User: The target is the bacterial DNA mismatch repair protein MutS: MNDRDFEPANPPEEEESLSEPIELPLEDVLDLHAFSPKEVRDLVEDYLQQAYEAGFTQVRIIHGKGKGVQRAMVHAVLAKSPYVRAVETAPVDWGGWGATVVYLKGRGEEK

The starting nanobody, numbered sequentially along its chain, is: QVQLVESGGGLVQPGRSLRLSCAASGYTFGGYMNAWYRQAPGKQRELVASISRKGKAYYADSVKGRFTISRDNGKNTVYLQMNSLKPEDTAVYYCNVPLSGYWGQGTQVTVSS

Backbone model:
Amino acid sequence: MNDRDFEPANPPEEEESLSEPIELPLEDVLDLHAFSPKEVRDLVEDYLQQAYEAGFTQVRIIHGKGKGVQRAMVHAVLAKSPYVRAVETAPVDWGGWGATVVYLKGRGEEK
Amino acid sequence: QVQLVESGGGLVQPGRSLRLSCAASGYTFGGYMNAWYRQAPGKQRELVASISRKGKAYYADSVKGRFTISRDNGKNTVYLQMNSLKPEDTAVYYCNVPLSGYWGQGTQVTVSS
């Protein structure tokens, strides 16, 4: 029951999966739309570092569609990040213009 | 196997406090961020607070100044101190280890006069 409350996709809870590189799931997202821009920069930086060190190849950041202030802040952090290989606007069913998909570099290549 | 177990929810009057706990087992705690989410009836789950590996805390605007996230790595436990509770804080609260896919079962918090 608990896994089905998380629409659309909720990652399975498997104890051994943490010992392997995690390429999925994309639904493990950082949703910042309710956070002030001041906190967004540091939070995104911490999140990207954790994702990079844990071996993630991509993550999704929800910043919202509103005034674009958070989107601009998030994209500025991503542009300067040593962990980021590429960014794209999310597909419509993943938030569209209100979210950004981030592709990360491989661990151990660039610190 | 990894488990996250929330506790500390309940029914309280507006203006009161609750402290939620999230106990982790089955892996080494402290190498990851920790987060609290909540989901009110008919609403999408929203991030409420997170704490970085270095202990820096982040809060949604609606709870900033009222809620405090903290972590005790020695006990593999994350806490959410919720002060000055309001009816709009009514929700099921979940703890989560971001990027890991691990979620708790949730604990109900109901704020009603």

Advisor: All structures and binding effects described here are computed predictions, not laboratory measurements.

User: What do Y58F and Y102P do to the nanobody in the first trial?

Advisor: Computed binding stays about level, so the starting design remains the incumbent. In the binder's CDR2, F58 still rests against target D42 and L43, but lacks the hydroxyl that hydrogen-bonds to D46. The pose shifts, and binder M33 and K56 lose some packing. Position 102, in CDR3, has no stable contact either way.

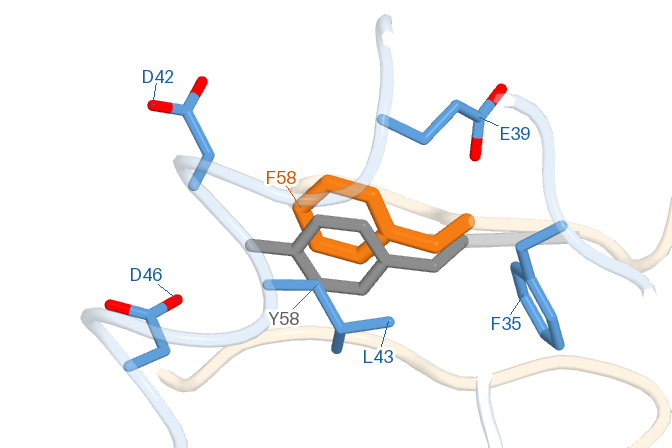
Y58F, with the old side chain gray, the new one orange, and target residues including D42, L43 and D46 blue. Only one of the repeated predictions is pictured each time, with dashes for its possible hydrogen bonds; a bond that most other predictions lack is treated as absent in the text.

User: What about L99I in CDR3?

Advisor: It is expected to hurt and is dropped. Binder L99 nestles against target D28, Y47, Q50, A51 and F56, with a backbone hydrogen bond to D28. With isoleucine, the binder cannot be placed reliably. Branching nearer the backbone may fit poorly, though there are no new contacts to confirm that.

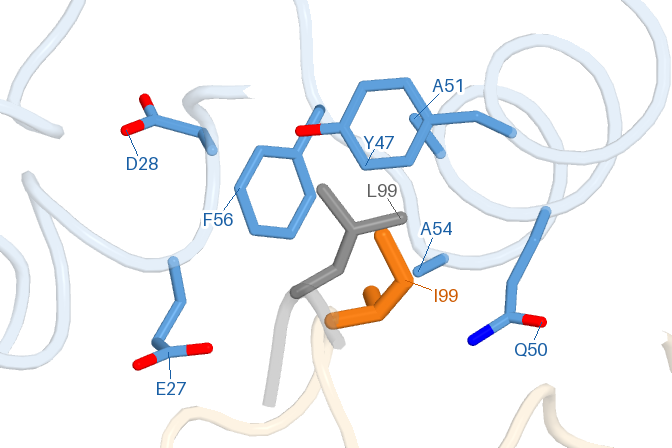
L99I among target D28, Y47, Q50, A51 and F56.

User: How does Y102F fare?

Advisor: It makes no appreciable predicted difference, and the incumbent stays. The pose moves, but neither ring holds a lasting contact with the target, which may be why the hydroxyl is dispensable.

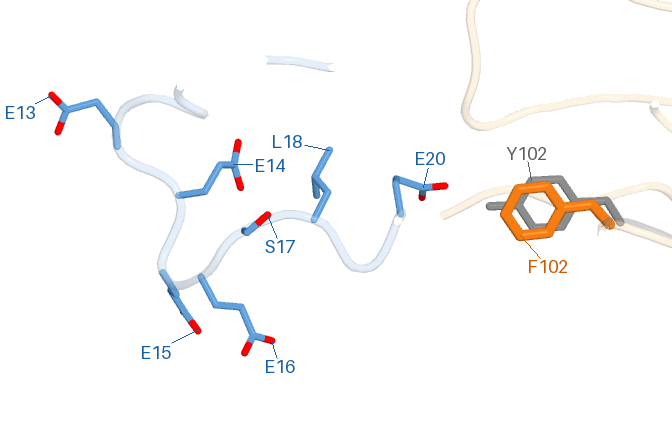
Y102F with target E13 through L18 and E20.

User: And the substitution L99N?

Advisor: Computed binding goes down, so leucine stays. Asparagine is similar in size but polar, and plausibly a poor partner for target Y47, A51 and F56. That is only an inference, since its binding position is uncertain.

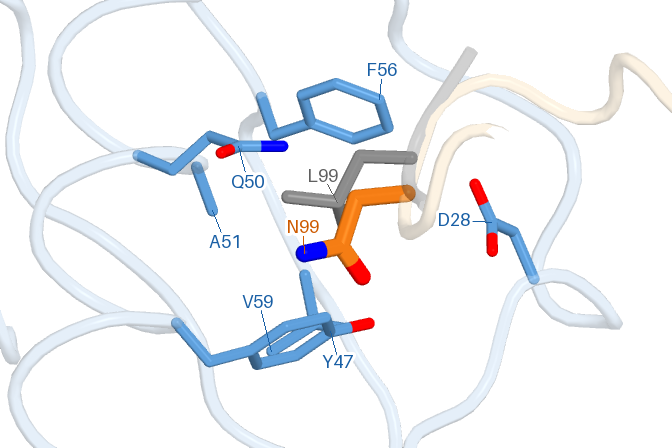
L99N laid onto the earlier design's pose, near target Y47, A51 and F56.

User: What happens with L99E?

Advisor: The prediction is about even, and the incumbent holds. The binder adopts a different pose, where E99 trades leucine's contacts for a backbone-to-backbone hydrogen bond with target E27. This therefore does not show that a charge suits the surface leucine occupies.

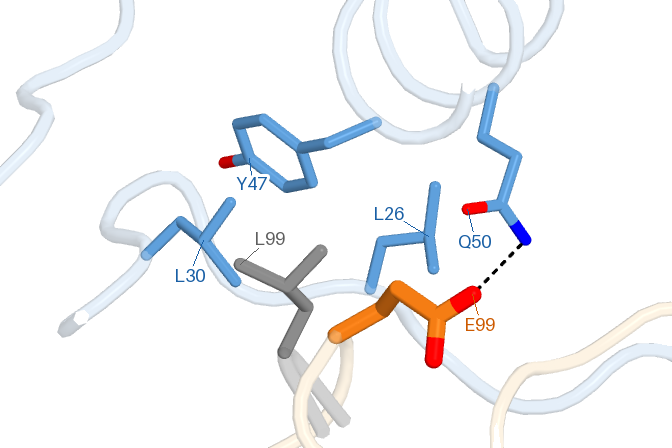
L99E with target L26, L30, Y47 and Q50, the old binder laid onto the new pose.

User: What comes of Y59P with S100G?

Advisor: Computed binding hardly moves, and neither is kept. Binder position 59 only grazes target F35 and E39 either way, while G100 turns a glancing contact with target D28 into a backbone hydrogen bond. The shifted pose brings gains and losses that may cancel: for instance, target D46 gains a salt bridge to binder R53 but loses its hydrogen bond to binder Y58.

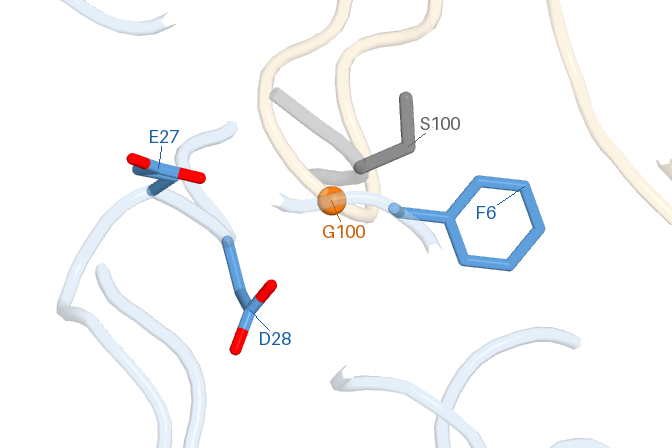
S100G with target F6, E27 and D28, the old binder laid onto the new pose.

User: What does P98L do in CDR3?

Advisor: It is expected to help, and this design becomes the incumbent. Both residues hydrogen-bond to target Q50 through their backbone, so the contacts do not explain the gain. The pose shifts, and removing proline's ring may let the loop settle more comfortably.

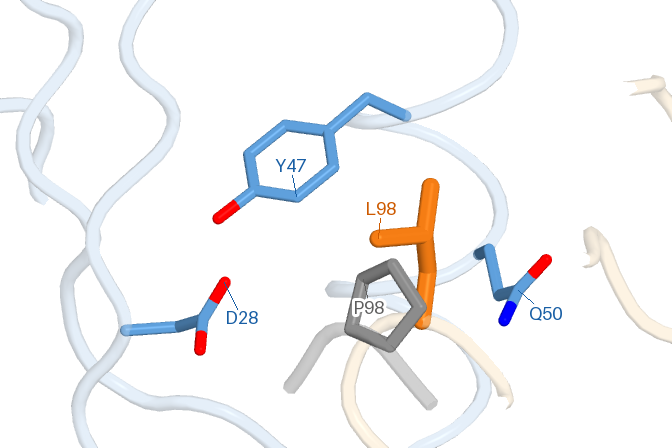
P98L beside target D28, Y47 and Q50.

User: How about M33L together with Y58H?

Advisor: Computed binding falls sharply, and both are discarded. In the incumbent, M33 of CDR1 lies against target D46 and Q50, while binder Y58 touches target D42 and L43 and hydrogen-bonds to D46. The variant has no dependable pose, and this trial cannot separate the two substitutions.

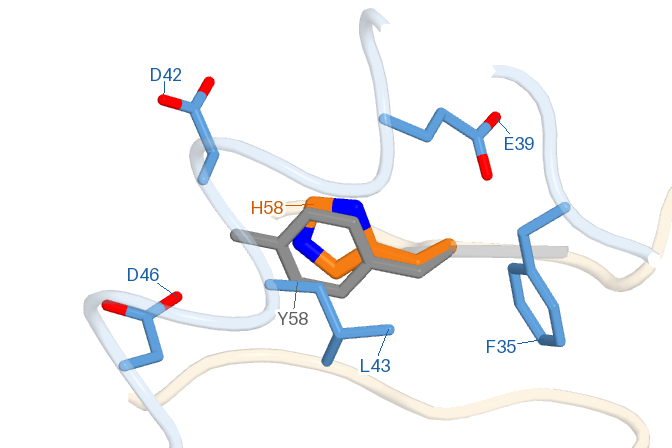
Y58H laid onto the earlier design's pose, near target D42, L43 and D46.

User: What about S50V in CDR2?

Advisor: Computed binding goes up, and S50V joins P98L in the incumbent. Serine only brushes target L43, whereas valine packs against it. A small nonpolar side chain probably suits that helix leucine better than a hydroxyl does. The gain comes despite binder Y59 losing a backbone hydrogen bond to target E39.

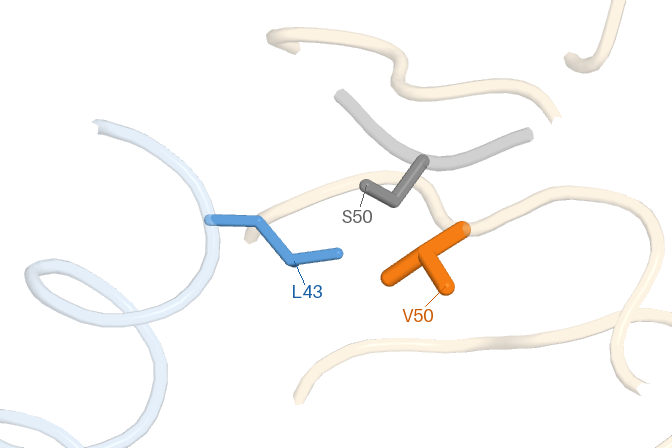
S50V beside target L43.

User: How do G31S and K56R fare together?

Advisor: They leave predicted binding much as it is and are not adopted. Binder position 31 makes no regular contact before or after. Although the pose shifts, R56 keeps lysine's packing and salt bridge with target D42, as one might expect of another long, positive side chain.

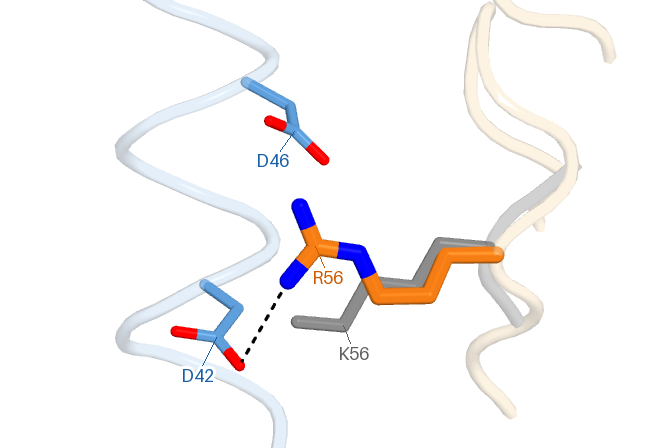
K56R with target D42 and D46.

User: And K56N?

Advisor: Computed binding is again about the same, so the incumbent keeps K56. Asparagine gives up the packing and salt bridge with target D42. In the shifted pose, binder R53 hydrogen-bonds to target Q49, and the binder's Y59 backbone to target E39. Either these compensate or the bridge contributes little.

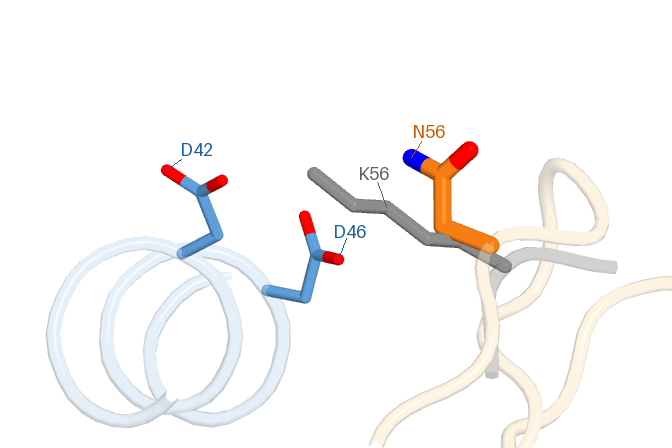
K56N with target D42 and D46.

User: What does the trial of F29L and Y58K show?

Advisor: The pair is expected to help, and both enter the incumbent. Binder K58 loses tyrosine's hydrogen bond to target D46 but still packs against D42 and L43, reaches E39 and forms a salt bridge with D42. The pose shifts, restoring the backbone bond from binder Y59 to target E39. Lysine seems well matched to this acidic helix, with a hydrocarbon stem for L43 and a positive tip. Binder position 29 has no stable contact either way, but its share of the gain is not isolated.

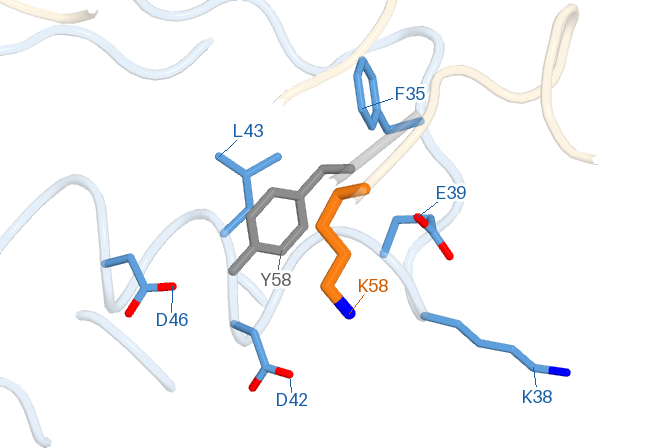
Y58K among target E39, D42, L43 and D46.

User: What does M33L do alone?

Advisor: It is predicted to be roughly neutral, and methionine stays. Binder L33 keeps the packing against target D46, Y47 and Q50 and the backbone bond to Q50, losing only the contact with L43. This casts suspicion on Y58H in the earlier pair, although the incumbent has changed since.

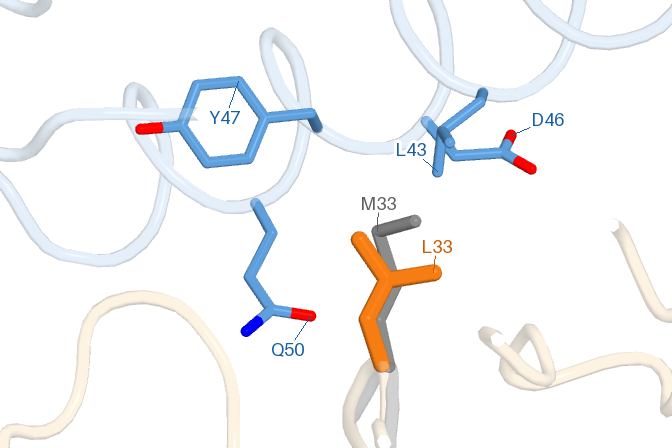
M33L against target L43, D46, Y47 and Q50.

User: How does L99F fare?

Advisor: Computed binding drops steeply, so L99 remains. In a shifted pose, phenylalanine still meets target Y47, Q50, A51 and F56, loses D28, and adds E27 and A54, with a backbone bond to E27. The contacts alone do not explain the drop; the larger ring may push the loop out of a better fit.

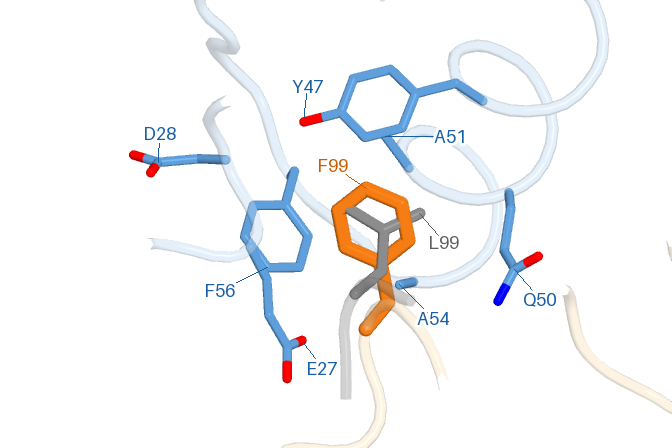
L99F with target E27, Y47, Q50, A54 and F56, the old binder laid onto the new pose.

User: What about L98Y?

Advisor: It is expected to hurt a great deal and is set aside. Tyrosine keeps the backbone bond to target Q50 and adds packing against L30 and Y47, but the pose moves. Binder R53 and K58 gain contacts, while binder D61 lets go of target S36 and binder Y59 loses its bond to target E39. Accommodating the ring may disturb distant parts of the interface.

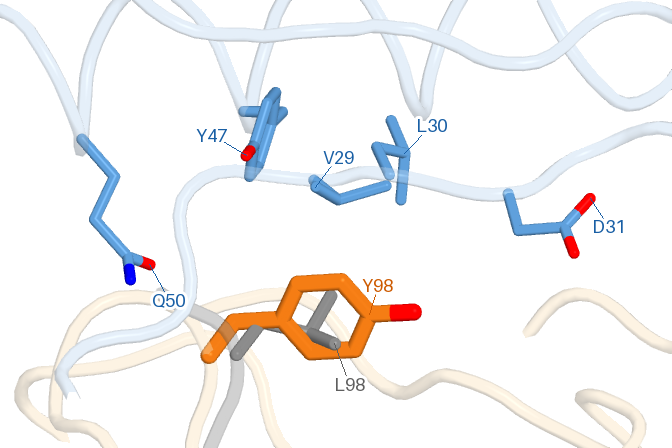
L98Y with target L30, Y47 and Q50, the old binder laid onto the new pose.

User: And L98F?

Advisor: Computed binding goes down, and the incumbent stands. Phenylalanine likewise keeps the bond to target Q50 and reaches L30 and Y47, while binder Y59 again loses its bond to target E39. Tyrosine's hydroxyl thus seems not to be the whole problem.

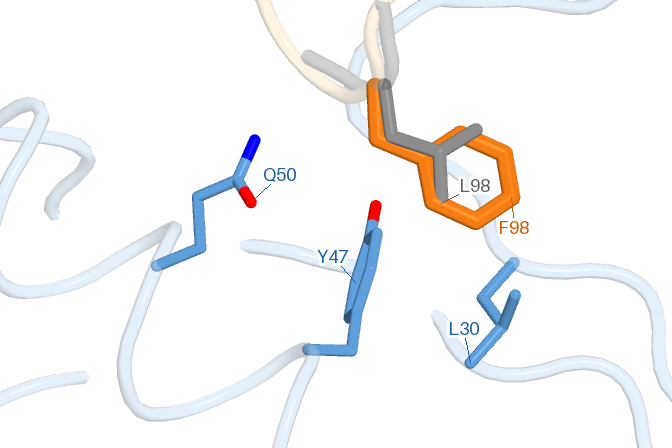
L98F with target L30, Y47 and Q50, the old binder laid onto the new pose.

User: What happens with L98W?

Advisor: It brings a large fall in computed binding, and leucine is retained. No trustworthy pose emerges, so the fate of the bond to target Q50 is unknown. Taken with tyrosine and phenylalanine, it suggests that aromatic bulk fits badly here.

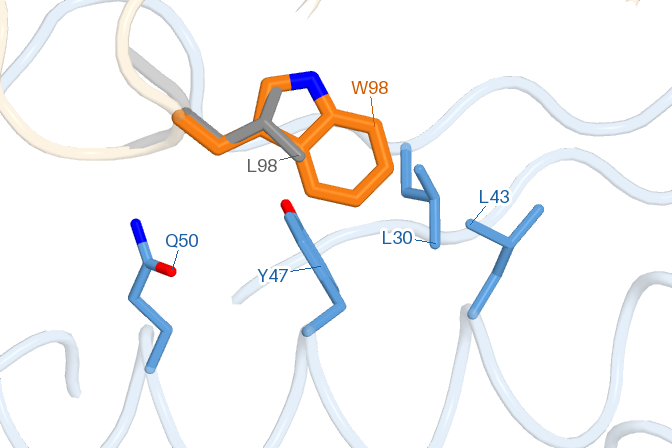
L98W with target L30, L43, Y47 and Q50.

User: What does Y32H do in CDR1?

Advisor: Predicted binding is essentially unchanged, and the substitution is not kept. Binder Y32 leans on target Q50, which the smaller histidine scarcely reaches, so that contact appears to matter little.

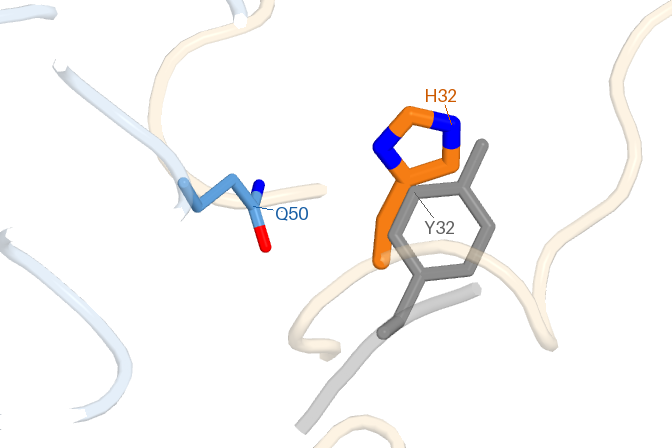
Y32H beside target Q50.

User: How about V50W with Y59W?

Advisor: Together they are expected to hurt badly, and neither is carried forward. The binder takes a different pose, with W50 against target F35 and E39 instead of L43. Binder W59 loses the backbone bond to target E39 and finds no stable partner. Tryptophan may be too large for valine's place, but either substitution could be responsible.

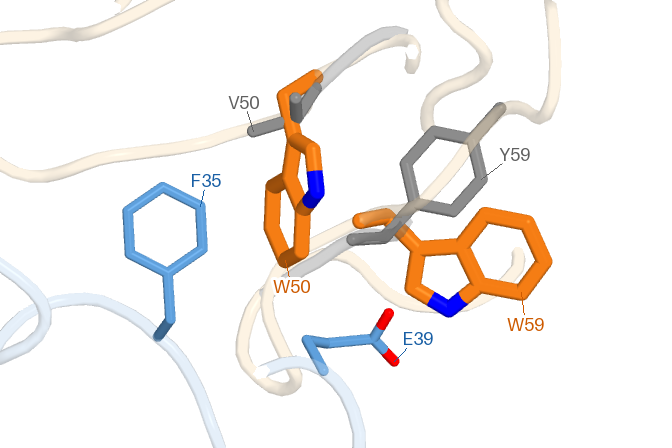
V50W and Y59W with target F35 and E39, the old binder laid onto the new pose.

User: Which design is best overall?

Advisor: It is the incumbent carrying F29L, S50V, Y58K and P98L: QVQLVESGGGLVQPGRSLRLSCAASGYTLGGYMNAWYRQAPGKQRELVAVISRKGKAKYADSVKGRFTISRDNGKNTVYLQMNSLKPEDTAVYYCNVLLSGYWGQGTQVTVSS

Its computed binding is far better than the starting design's, and its interface is predicted with moderate confidence.

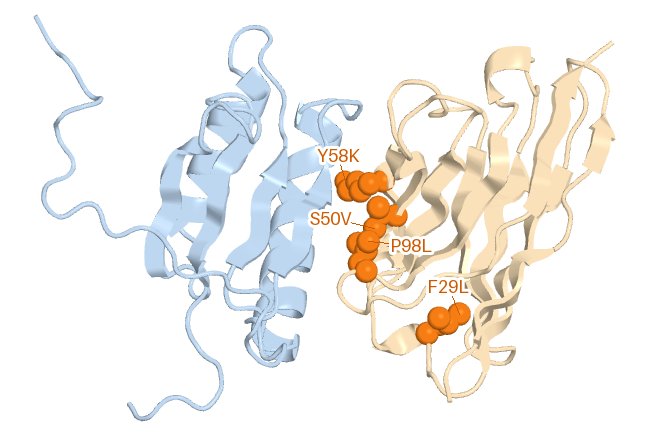
The final complex, with the target pale blue, the binder pale orange and the substituted side chains as orange spheres.

User: What does this target want from a binder?

Advisor: The predictions favor medium-sized, nonaromatic hydrophobic residues around target Y47 and Q50: methionine or leucine at binder position 33, and leucine at 98 and 99, with the backbones of 33 and 98 hydrogen-bonding to Q50. They also favor a compact valine at binder position 50, against target L43.

Positive side chains face the target's acids. Binder K58, favored alongside F29L, pairs with target D42, as does the replaceable K56. Binder R53 and K64 pair with target E53 and E39, while binder L47, A60 and D61 cover target F35, though none of these is tested by substitution.

The predictions argue against aromatic rings at binder position 98, against isoleucine, asparagine or phenylalanine at 99, and against the pairs M33L with Y58H and V50W with Y59W. They favor side chains that fit the available space, even when bulkier ones touch more of the target.